# What Does This Cupin Surface Ask of a Binder?

A tryptophan is the most distinctive residue on this target's binding site, a broad aromatic side chain among strands that also carry charged and polar groups. The target is an (S)-ureidoglycine aminohydrolase cupin domain-containing protein from Actinomycetes, and the binder is a minibinder of 64 residues. Structures and outcomes alike are computed rather than measured, so any of them may be mistaken.

Target sequence: MVGDKAVGEVHWVRTTAADEGKTLFIGLWRSDEQTFPYPFNQDETIHVLEGELLVEYPSGEKVTFVAGDIASFTKGTTTTWTVVKPFKKLFVISD

Starting binder sequence: MRIVDAFEEDNYIYMTIEDDDGREIDVVLYEKGESYVILSAELDGEKILSSEIMMMMYFYLRNR

The two are predicted to dock like this:
Amino acid sequence: MVGDKAVGEVHWVRTTAADEGKTLFIGLWRSDEQTFPYPFNQDETIHVLEGELLVEYPSGEKVTFVAGDIASFTKGTTTTWTVVKPFKKLFVISD
Amino acid sequence: MRIVDAFEEDNYIYMTIEDDDGREIDVVLYEKGESYVILSAELDGEKILSSEIMMMMYFYLRNR
Repeated sequence: MVGDKAVGEVHWVRTTAADEGKTLFIGLWRSDEQTFPYPFNQDETIHVLEGELLVEYPSGEKVTFVAGDIASFTKGTTTTWTVVKPFKKLFVISD
Repeated sequence: MRIVDAFEEDNYIYMTIEDDDGREIDVVLYEKGESYVILSAELDGEKILSSEIMMMMYFYLRNR
């Protein structure tokens, strides 16, 4: 059944890219508990608004982000995300 | 990445996105007012999400 493993819900707040070759996106993403790969094919900065996210890096390092945290992730990094508690972020994607 | 196929039926949006290695990512969105539920996003049947996939969803929605 499609959708019983939903990958969250997104709302775009502002997009001011000049053309399709440039990226600047600001939005909100929220999700209940789940785990999935999250490769960063673009730079992304987040402000965690609610919940708890565990990010595992290729090195095996694991970092936990909670409400109030601001973090930035570099293009080219391949991670695994585990939403530990119902999670909400403000995100900015740019390249 | 690029969108290689897309279609809509009611509030459901179906996309196939090709990554730079030629693999296909299948995305299903459900439009809910001004937000979108990502009902599925899968690479070879396995769940995946990324900043670029979210960017591709936006590009489709902007140009439809």

The tryptophan is the target's W12. In the starting design, the binder's Y36, M57, Y58 and L61 all rest against it. Nearby, the target's F25 meets M55, Y58 and F59 of the binder. A second greasy patch, made of the target's V7, W29, F36 and Y38, receives the binder's L49. Charge matters too: the binder's K32 forms a salt bridge with the target's E9, but lies close to the like-charged R30. The target's N41 and Q42 add a polar loop.

Each variant below is made from the best design so far and compared with it. Try to guess each outcome before reading the answer.

## 1. L49N/Y58L

Q: L49 sits in a binder loop and Y58 on its helix. What happens when the first becomes asparagine and the second leucine?

A: L49N/Y58L comes out far behind in the prediction, so the starting design remains the best design so far. L49 had packed against the target's V7, W29, F36 and Y38, while Y58 had covered W12, T15 and F25. The variant has no reliable predicted placement, so its new contacts can't be read. A likely reason is that polar asparagine suits L49's greasy surroundings poorly, though the pair can't be separated.

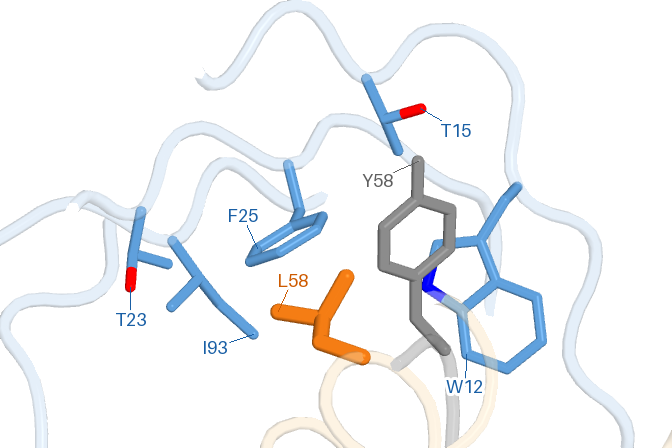
Close-up of Y58L, with the variant laid onto the earlier design's pose: old side chain gray, new one orange, and the target's W12, T15, T23, F25 and I93 blue. Here and below, any dashes link polar atoms that lie close in one sampled model; the text goes by what most predictions agree on, which may be fewer bonds.

## 2. L39F/I48F/L49I

Q: Three greasy residues are exchanged for other greasy ones: L39F on a strand, and I48F and L49I in the loop that follows. Does the interface accept the new shapes?

A: In the prediction, L39F/I48F/L49I comes out behind, and the best design so far is unchanged. I48 had packed on the target's P39 and L49 on V7, W29, F36 and Y38, whereas L39 had only marginal contact with K5 and A6. The model gives no dependable pose for the variant. Since greasiness is kept throughout, side-chain shape may be what matters, but the contacts don't show which substitution is responsible.

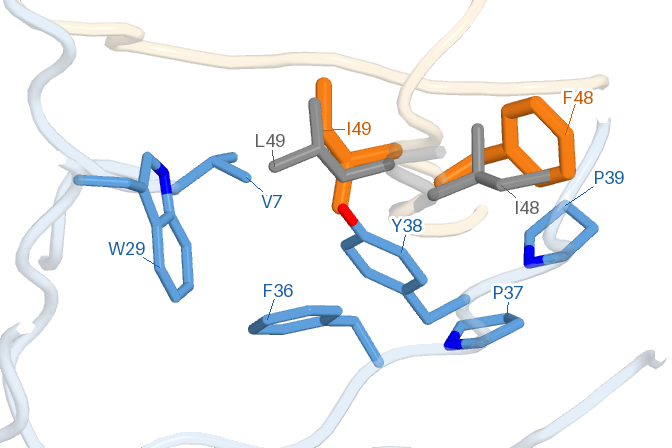
Close-up of L49I and I48F with the target's V7, W29, F36, P37, Y38 and P39.

## 3. Y36F/E52Q/Y58E

Q: Y36 lies on a strand, while E52 and Y58 lie on the helix. What is the combined effect of Y36F, E52Q and Y58E?

A: Y36F/E52Q/Y58E comes out far ahead in the prediction and becomes the best design so far. F36 keeps its backbone pairing with the target's V10 and its packing on W12. Q52 goes beyond the old packing on N41: its backbone and its side chain both now hydrogen-bond there. E58 still touches W12 and F25 but gives up T15. Glutamine's uncharged, polar side chain probably suits the N41 loop, yet the gain belongs to the trio as a whole.

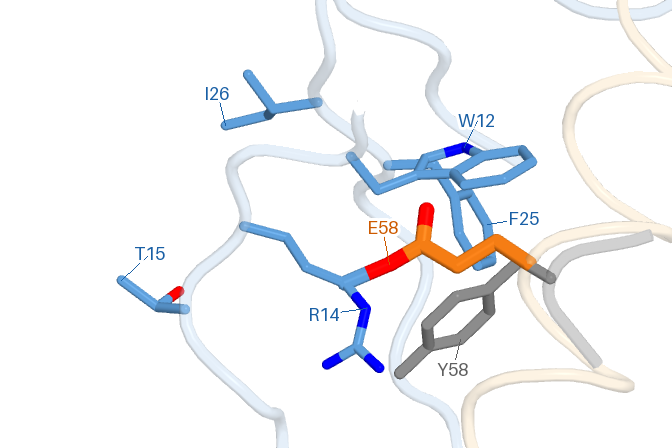
Close-up of Y58E with the target's W12, R14, T15, F25 and I26.

## 4. S50W

Q: S50 is a small residue in the loop just before the helix. What does tryptophan do in its place?

A: S50W comes out far behind in the prediction and is not carried forward. Serine had packed on the target's P39 and hydrogen-bonded to N41. With tryptophan, the predicted complex is too uncertain to interpret. Sheer size is the simplest explanation, as tryptophan is much bulkier than serine and can't easily take the same space.

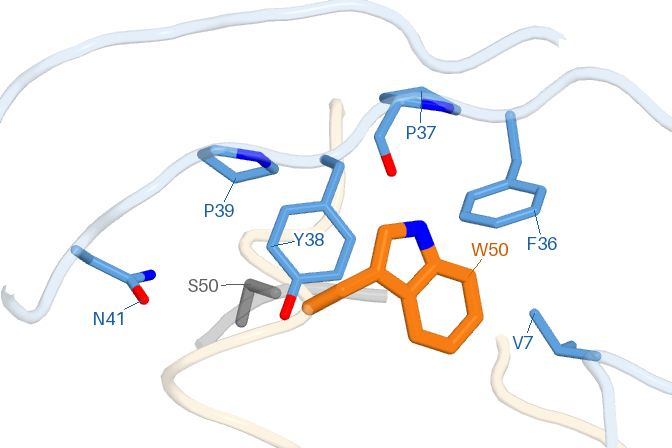
Close-up of S50W, with the variant laid onto the earlier design's pose, and the target's V7, F36, P37, Y38, P39 and N41.

## 5. T16I/R62K

Q: The binder's T16 is on a strand and R62 near the end of the helix. How does the design fare with T16I and R62K together?

A: Ahead in the prediction: T16I/R62K becomes the best design so far. Position 16 has no steady contact with the target before or after. At position 62, arginine had packed on the target's F25, while lysine packs on T15 instead. Elsewhere, E58 gains a hydrogen bond to T15 and M55 reaches I93. Lysine keeps the positive charge, so charge alone doesn't explain the gain, and the two substitutions were not tested apart.

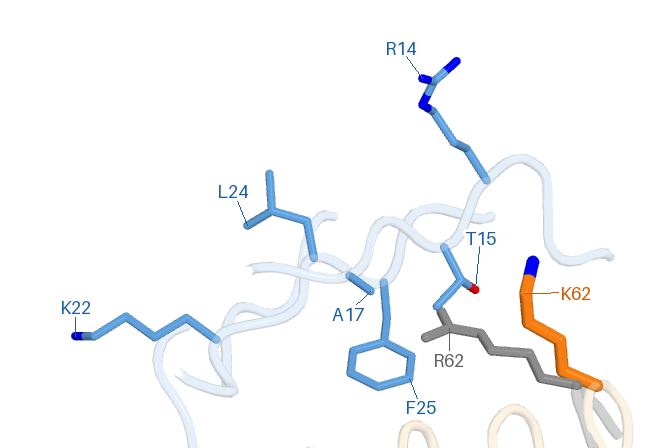
Close-up of R62K with the target's R14, T15, A17, K22, L24 and F25.

## 6. S51T/M55L

Q: S51 and M55 are one turn apart on the helix. Can they become threonine and leucine, both fairly close relatives?

A: S51T/M55L comes out far behind in the prediction, leaving the best design so far in place. S51 had made a network of hydrogen bonds with the target's N41 and Q42, and M55 had packed on F25, Q42, I93 and D95. No trustworthy pose emerges for the variant. Both changes are chemically mild, and the contacts don't explain so large a loss or say which substitution causes it.

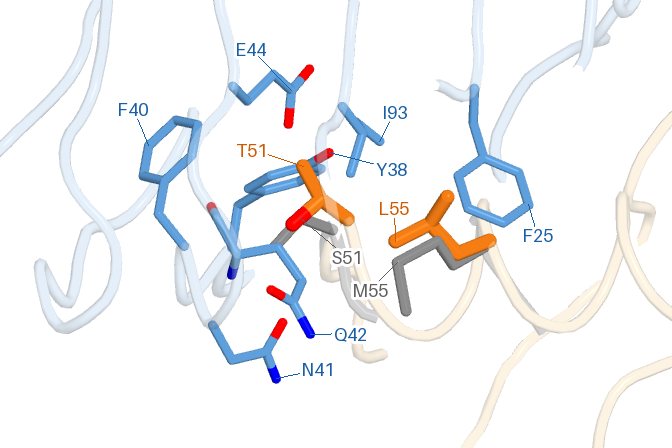
Close-up of S51T and M55L, with the variant laid onto the earlier design's pose, and the target's F25, Y38, F40, N41, Q42, E44 and I93.

## 7. S35N/I38L

Q: Both residues are on the strand that pairs with the target. What follows from S35N and I38L?

A: S35N/I38L comes out behind in the prediction, so it is set aside. N35 keeps the hydrogen bond to the target's E9 and adds one to H11. L38 keeps its backbone pairing with V7 and G8, but packs on V7 alone, where isoleucine had also touched G8 and V10. The reduced packing may cost more than the added hydrogen bond returns, although contacts also shift elsewhere and the pair can't be split.

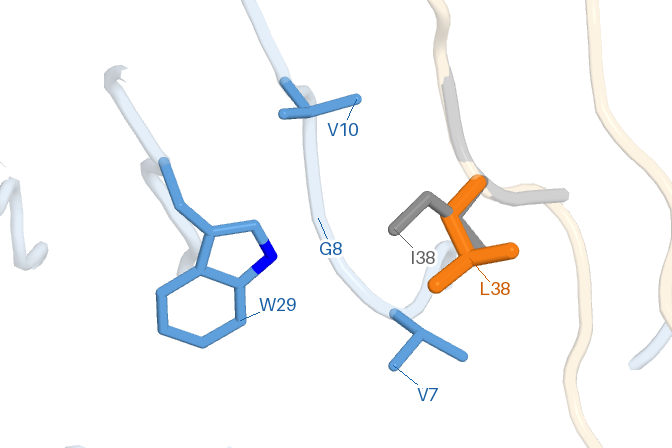
Close-up of I38L with the target's V7, G8, V10 and W29.

## 8. S35P/E42Y/Q52D

Q: S35 and E42 are strand residues, and Q52 is on the helix. What becomes of the design with S35P, E42Y and Q52D?

A: S35P/E42Y/Q52D comes out far behind in the prediction, and the best design so far stands. S35 had hydrogen-bonded to the target's E9, E42 had formed a salt bridge with K5, and Q52 had met N41 and Q42. The variant's pose is too doubtful to supply replacements. One probable cost is clear: tyrosine lacks the negative charge needed to pair with K5. How the loss divides among the three is unknown.

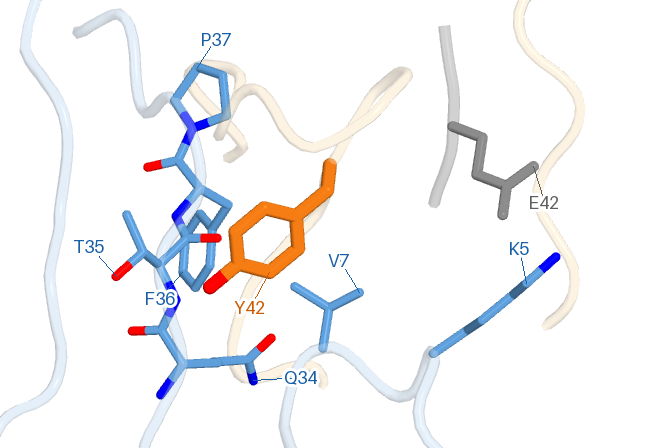
Close-up of E42Y, with the variant laid onto the earlier design's pose, and the target's K5, V7, Q34, T35, F36 and P37.

## 9. F36Y

Q: Position 36, on the pairing strand, now holds phenylalanine. What does F36Y, which restores the original tyrosine, change?

A: F36Y comes out level in the prediction, so phenylalanine stays. The backbone pairing with the target's V10 survives, while the packing on W12 is no longer seen. The two aromatic side chains differ by a single hydroxyl, which probably matters little here. That hints that Y36F was not the main source of the earlier three-part gain, though the surrounding design has changed since.

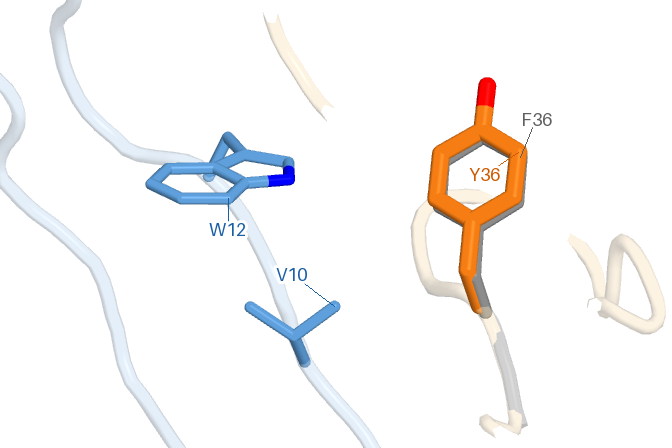
Close-up of F36Y with the target's V10 and W12.

## 10. S51P

Q: S51 opens the helix and makes several hydrogen bonds. What does proline do there?

A: S51P comes out ahead in the prediction and becomes the best design so far. The hydrogen bonds from position 51 to the target's N41 and Q42 disappear. In exchange, P51 packs on Y38, F40, Q42, E44 and I93, a wider set than the Q42 and I93 that serine had touched. Proline's greasier side chain probably suits the aromatic and aliphatic neighbors, and here that seems to outweigh the lost polar contacts.

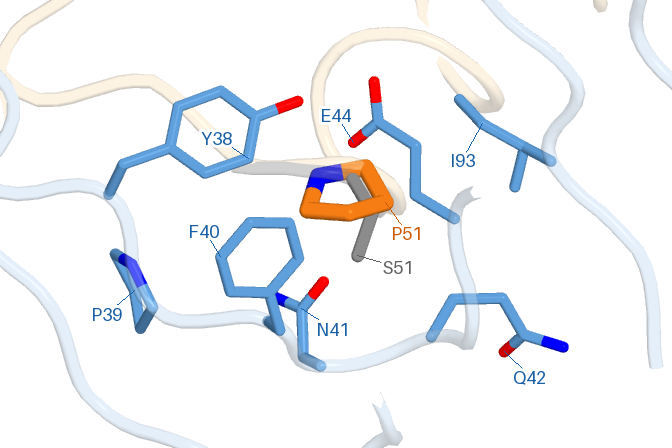
Close-up of S51P with the target's Y38, P39, F40, N41, Q42, E44 and I93.

## 11. K47D/L49K

Q: These two loop residues are near neighbors. What if K47 becomes aspartate and L49 becomes lysine?

A: K47D/L49K comes out far behind in the prediction and is not kept. K47 had hydrogen-bonded to the target's Q34 and packed on V7 and F36, while L49 had filled the patch of V7, W29, F36 and Y38. The variant yields no pose worth reading in detail. A charged lysine among those greasy residues is a plausible cause, but K47D may contribute as well.

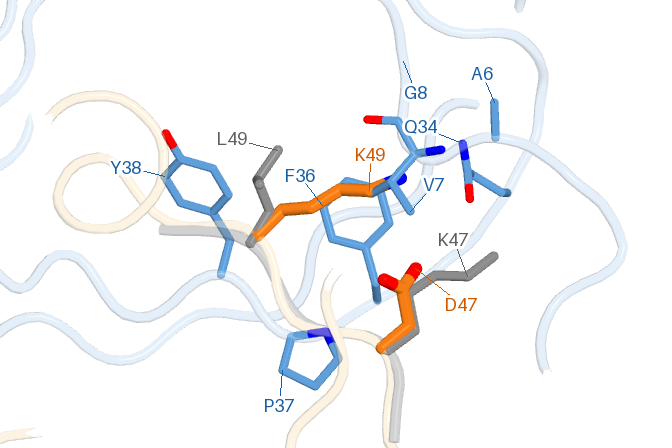
Close-up of L49K and K47D, with the variant laid onto the earlier design's pose, and the target's A6, V7, G8, Q34, F36, P37 and Y38.

## 12. F36V/Q52R/K62Y

Q: One strand residue and two helix residues change at once: F36V, Q52R and K62Y. Where does this leave the design?

A: Behind in the prediction; F36V/Q52R/K62Y does not replace the best design so far. V36 keeps the backbone pairing with the target's V10. R52 loses the side-chain hydrogen bond to N41's backbone, though its own backbone still bonds there. Y62 packs on T15 and A17 but loses lysine's hydrogen bonds to T15. Fewer polar contacts may explain the drop, with no way to apportion it.

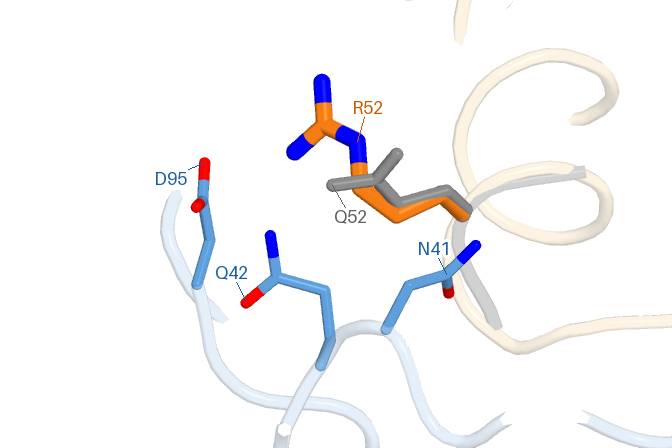
Close-up of Q52R with the target's N41, Q42 and D95.

## 13. E58A

Q: E58 is on the helix, facing the target's tryptophan. What is left when it is cut back to alanine?

A: E58A comes out level in the prediction, and glutamate is retained. The hydrogen bonds to the target's W12 and T15 go, as does the packing on T15, but A58 still touches W12 and F25. Glutamate's polar contacts therefore seem to add little to the predicted binding, and a small side chain appears to be enough.

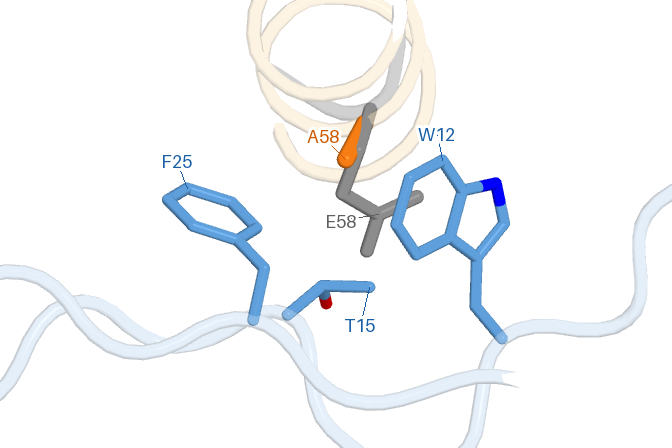
Close-up of E58A with the target's W12, T15 and F25.

## 14. L39E/Q52Y/E58F

Q: Now L39E on the strand joins Q52Y and E58F on the helix. How does this mix perform?

A: L39E/Q52Y/E58F comes out far behind in the prediction, so the best design so far is untouched. L39 had only fleeting contact with the target, Q52 had hydrogen-bonded to N41, and E58 had engaged W12, T15 and F25. The model can't place this variant with any assurance. Bulky aromatics at 52 and 58 may be hard to fit, but L39E could also be at fault.

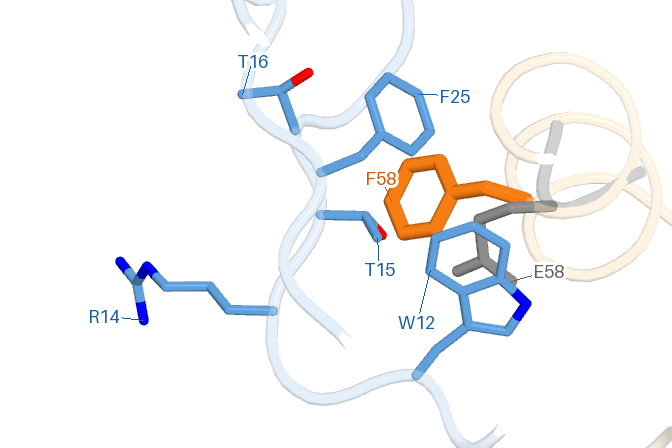
Close-up of E58F, with the variant laid onto the earlier design's pose, and the target's W12, R14, T15, T16 and F25.

## 15. P51L

Q: Position 51 now holds proline. Would leucine, another greasy residue, serve as well?

A: P51L comes out far behind in the prediction, and proline stays. P51 had packed on the target's Y38, F40, Q42, E44 and I93. In the variant the binder takes up a different pose, in which L51 touches only I26. Greasiness alone is evidently not enough in the model; leucine's larger, more flexible side chain may not suit the original site.

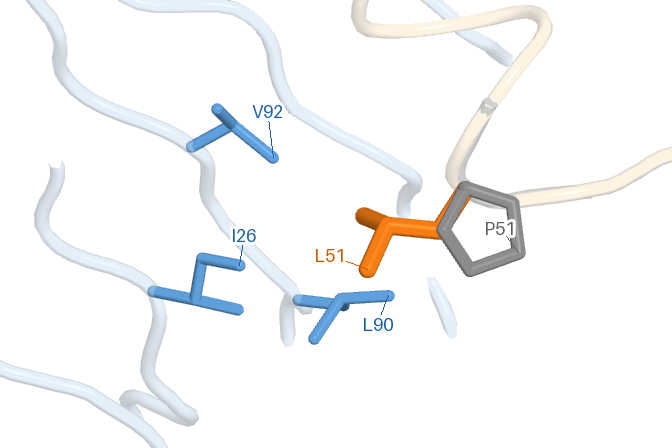
Close-up of P51L, with the old binder laid onto the new pose, and the target's I26, L90 and V92.

## 16. M55Y

Q: M55 is a long, flexible helix residue. What does tyrosine do in its place?

A: M55Y comes out far behind in the prediction and is dropped. Methionine had packed on the target's F25, Q42 and I93. Tyrosine leaves the predicted placement unresolved, so no new contacts can be described. Its rigid ring probably can't adapt to the space that flexible methionine fills.

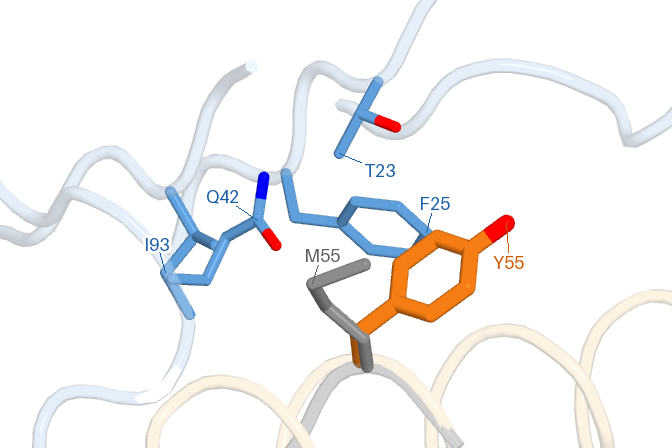
Close-up of M55Y, with the variant laid onto the earlier design's pose, and the target's T23, F25, Q42 and I93.

## 17. S35E/L39F

Q: Two residues on the pairing strand change: S35E and L39F. What do a new charge and a new ring bring?

A: S35E/L39F comes out level in the prediction, so the best design so far is kept. E35 forms a salt bridge with the target's R30 but lies close to the like-charged E9, to which serine had hydrogen-bonded. F39, like L39, has only slight contact with the target. The attraction and the repulsion at position 35 may roughly cancel.

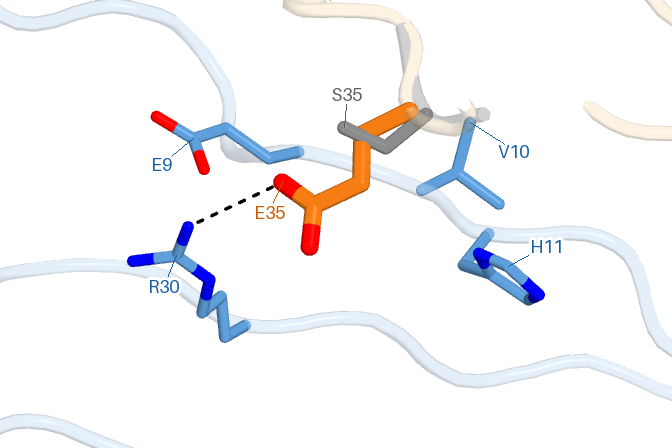
Close-up of S35E with the target's E9, V10, H11 and R30.

## The overall best

The overall best is the S51P variant, which also carries Y36F, E52Q, Y58E, T16I and R62K. It comes out far ahead of the starting design in the prediction.

Final binder sequence: MRIVDAFEEDNYIYMIIEDDDGREIDVVLYEKGESFVILSAELDGEKILSPQIMMMMEFYLKNR

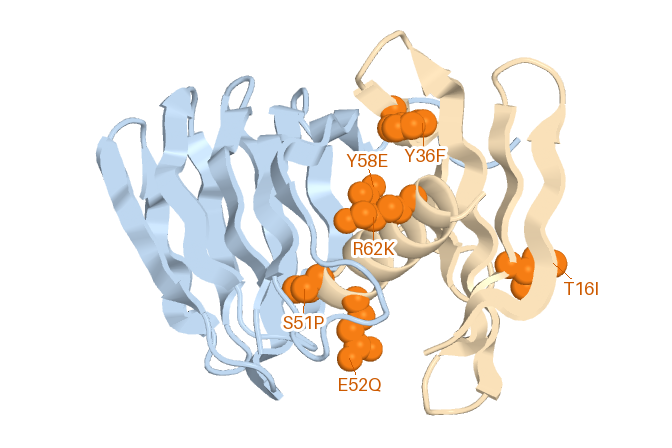
The whole final complex, with the target pale blue, the binder pale orange, and the side chains that differ from the start shown as orange spheres.

## What this target wants from a binder

The predictions favor leucine at position 49, against the target's V7, W29, F36 and Y38. Asparagine, isoleucine and lysine all came out behind there, though always alongside other substitutions. At position 51 they favor compact, greasy proline, while leucine alone was far behind. Position 50 calls for something small, since tryptophan alone fared badly, and position 55 for flexible methionine over tyrosine.

Around the target's W12, position 58 seems to need little bulk: glutamate and alanine come out level. Leucine and phenylalanine did poorly there, but only in combinations. Position 36 accepts phenylalanine or tyrosine equally.

Polar partners have their place. Glutamine at 52 suits the target's N41, and lysine at 62 suits T15, though neither was tested alone. At position 35, serine meets E9, and glutamate, tested with L39F, gains nothing overall.

What to avoid, on these predictions, is charge or polarity in the greasy patch around position 49, and oversized side chains at positions 50 and 51. A new contact is not a gain in itself: some variants added hydrogen bonds or a salt bridge without coming out ahead.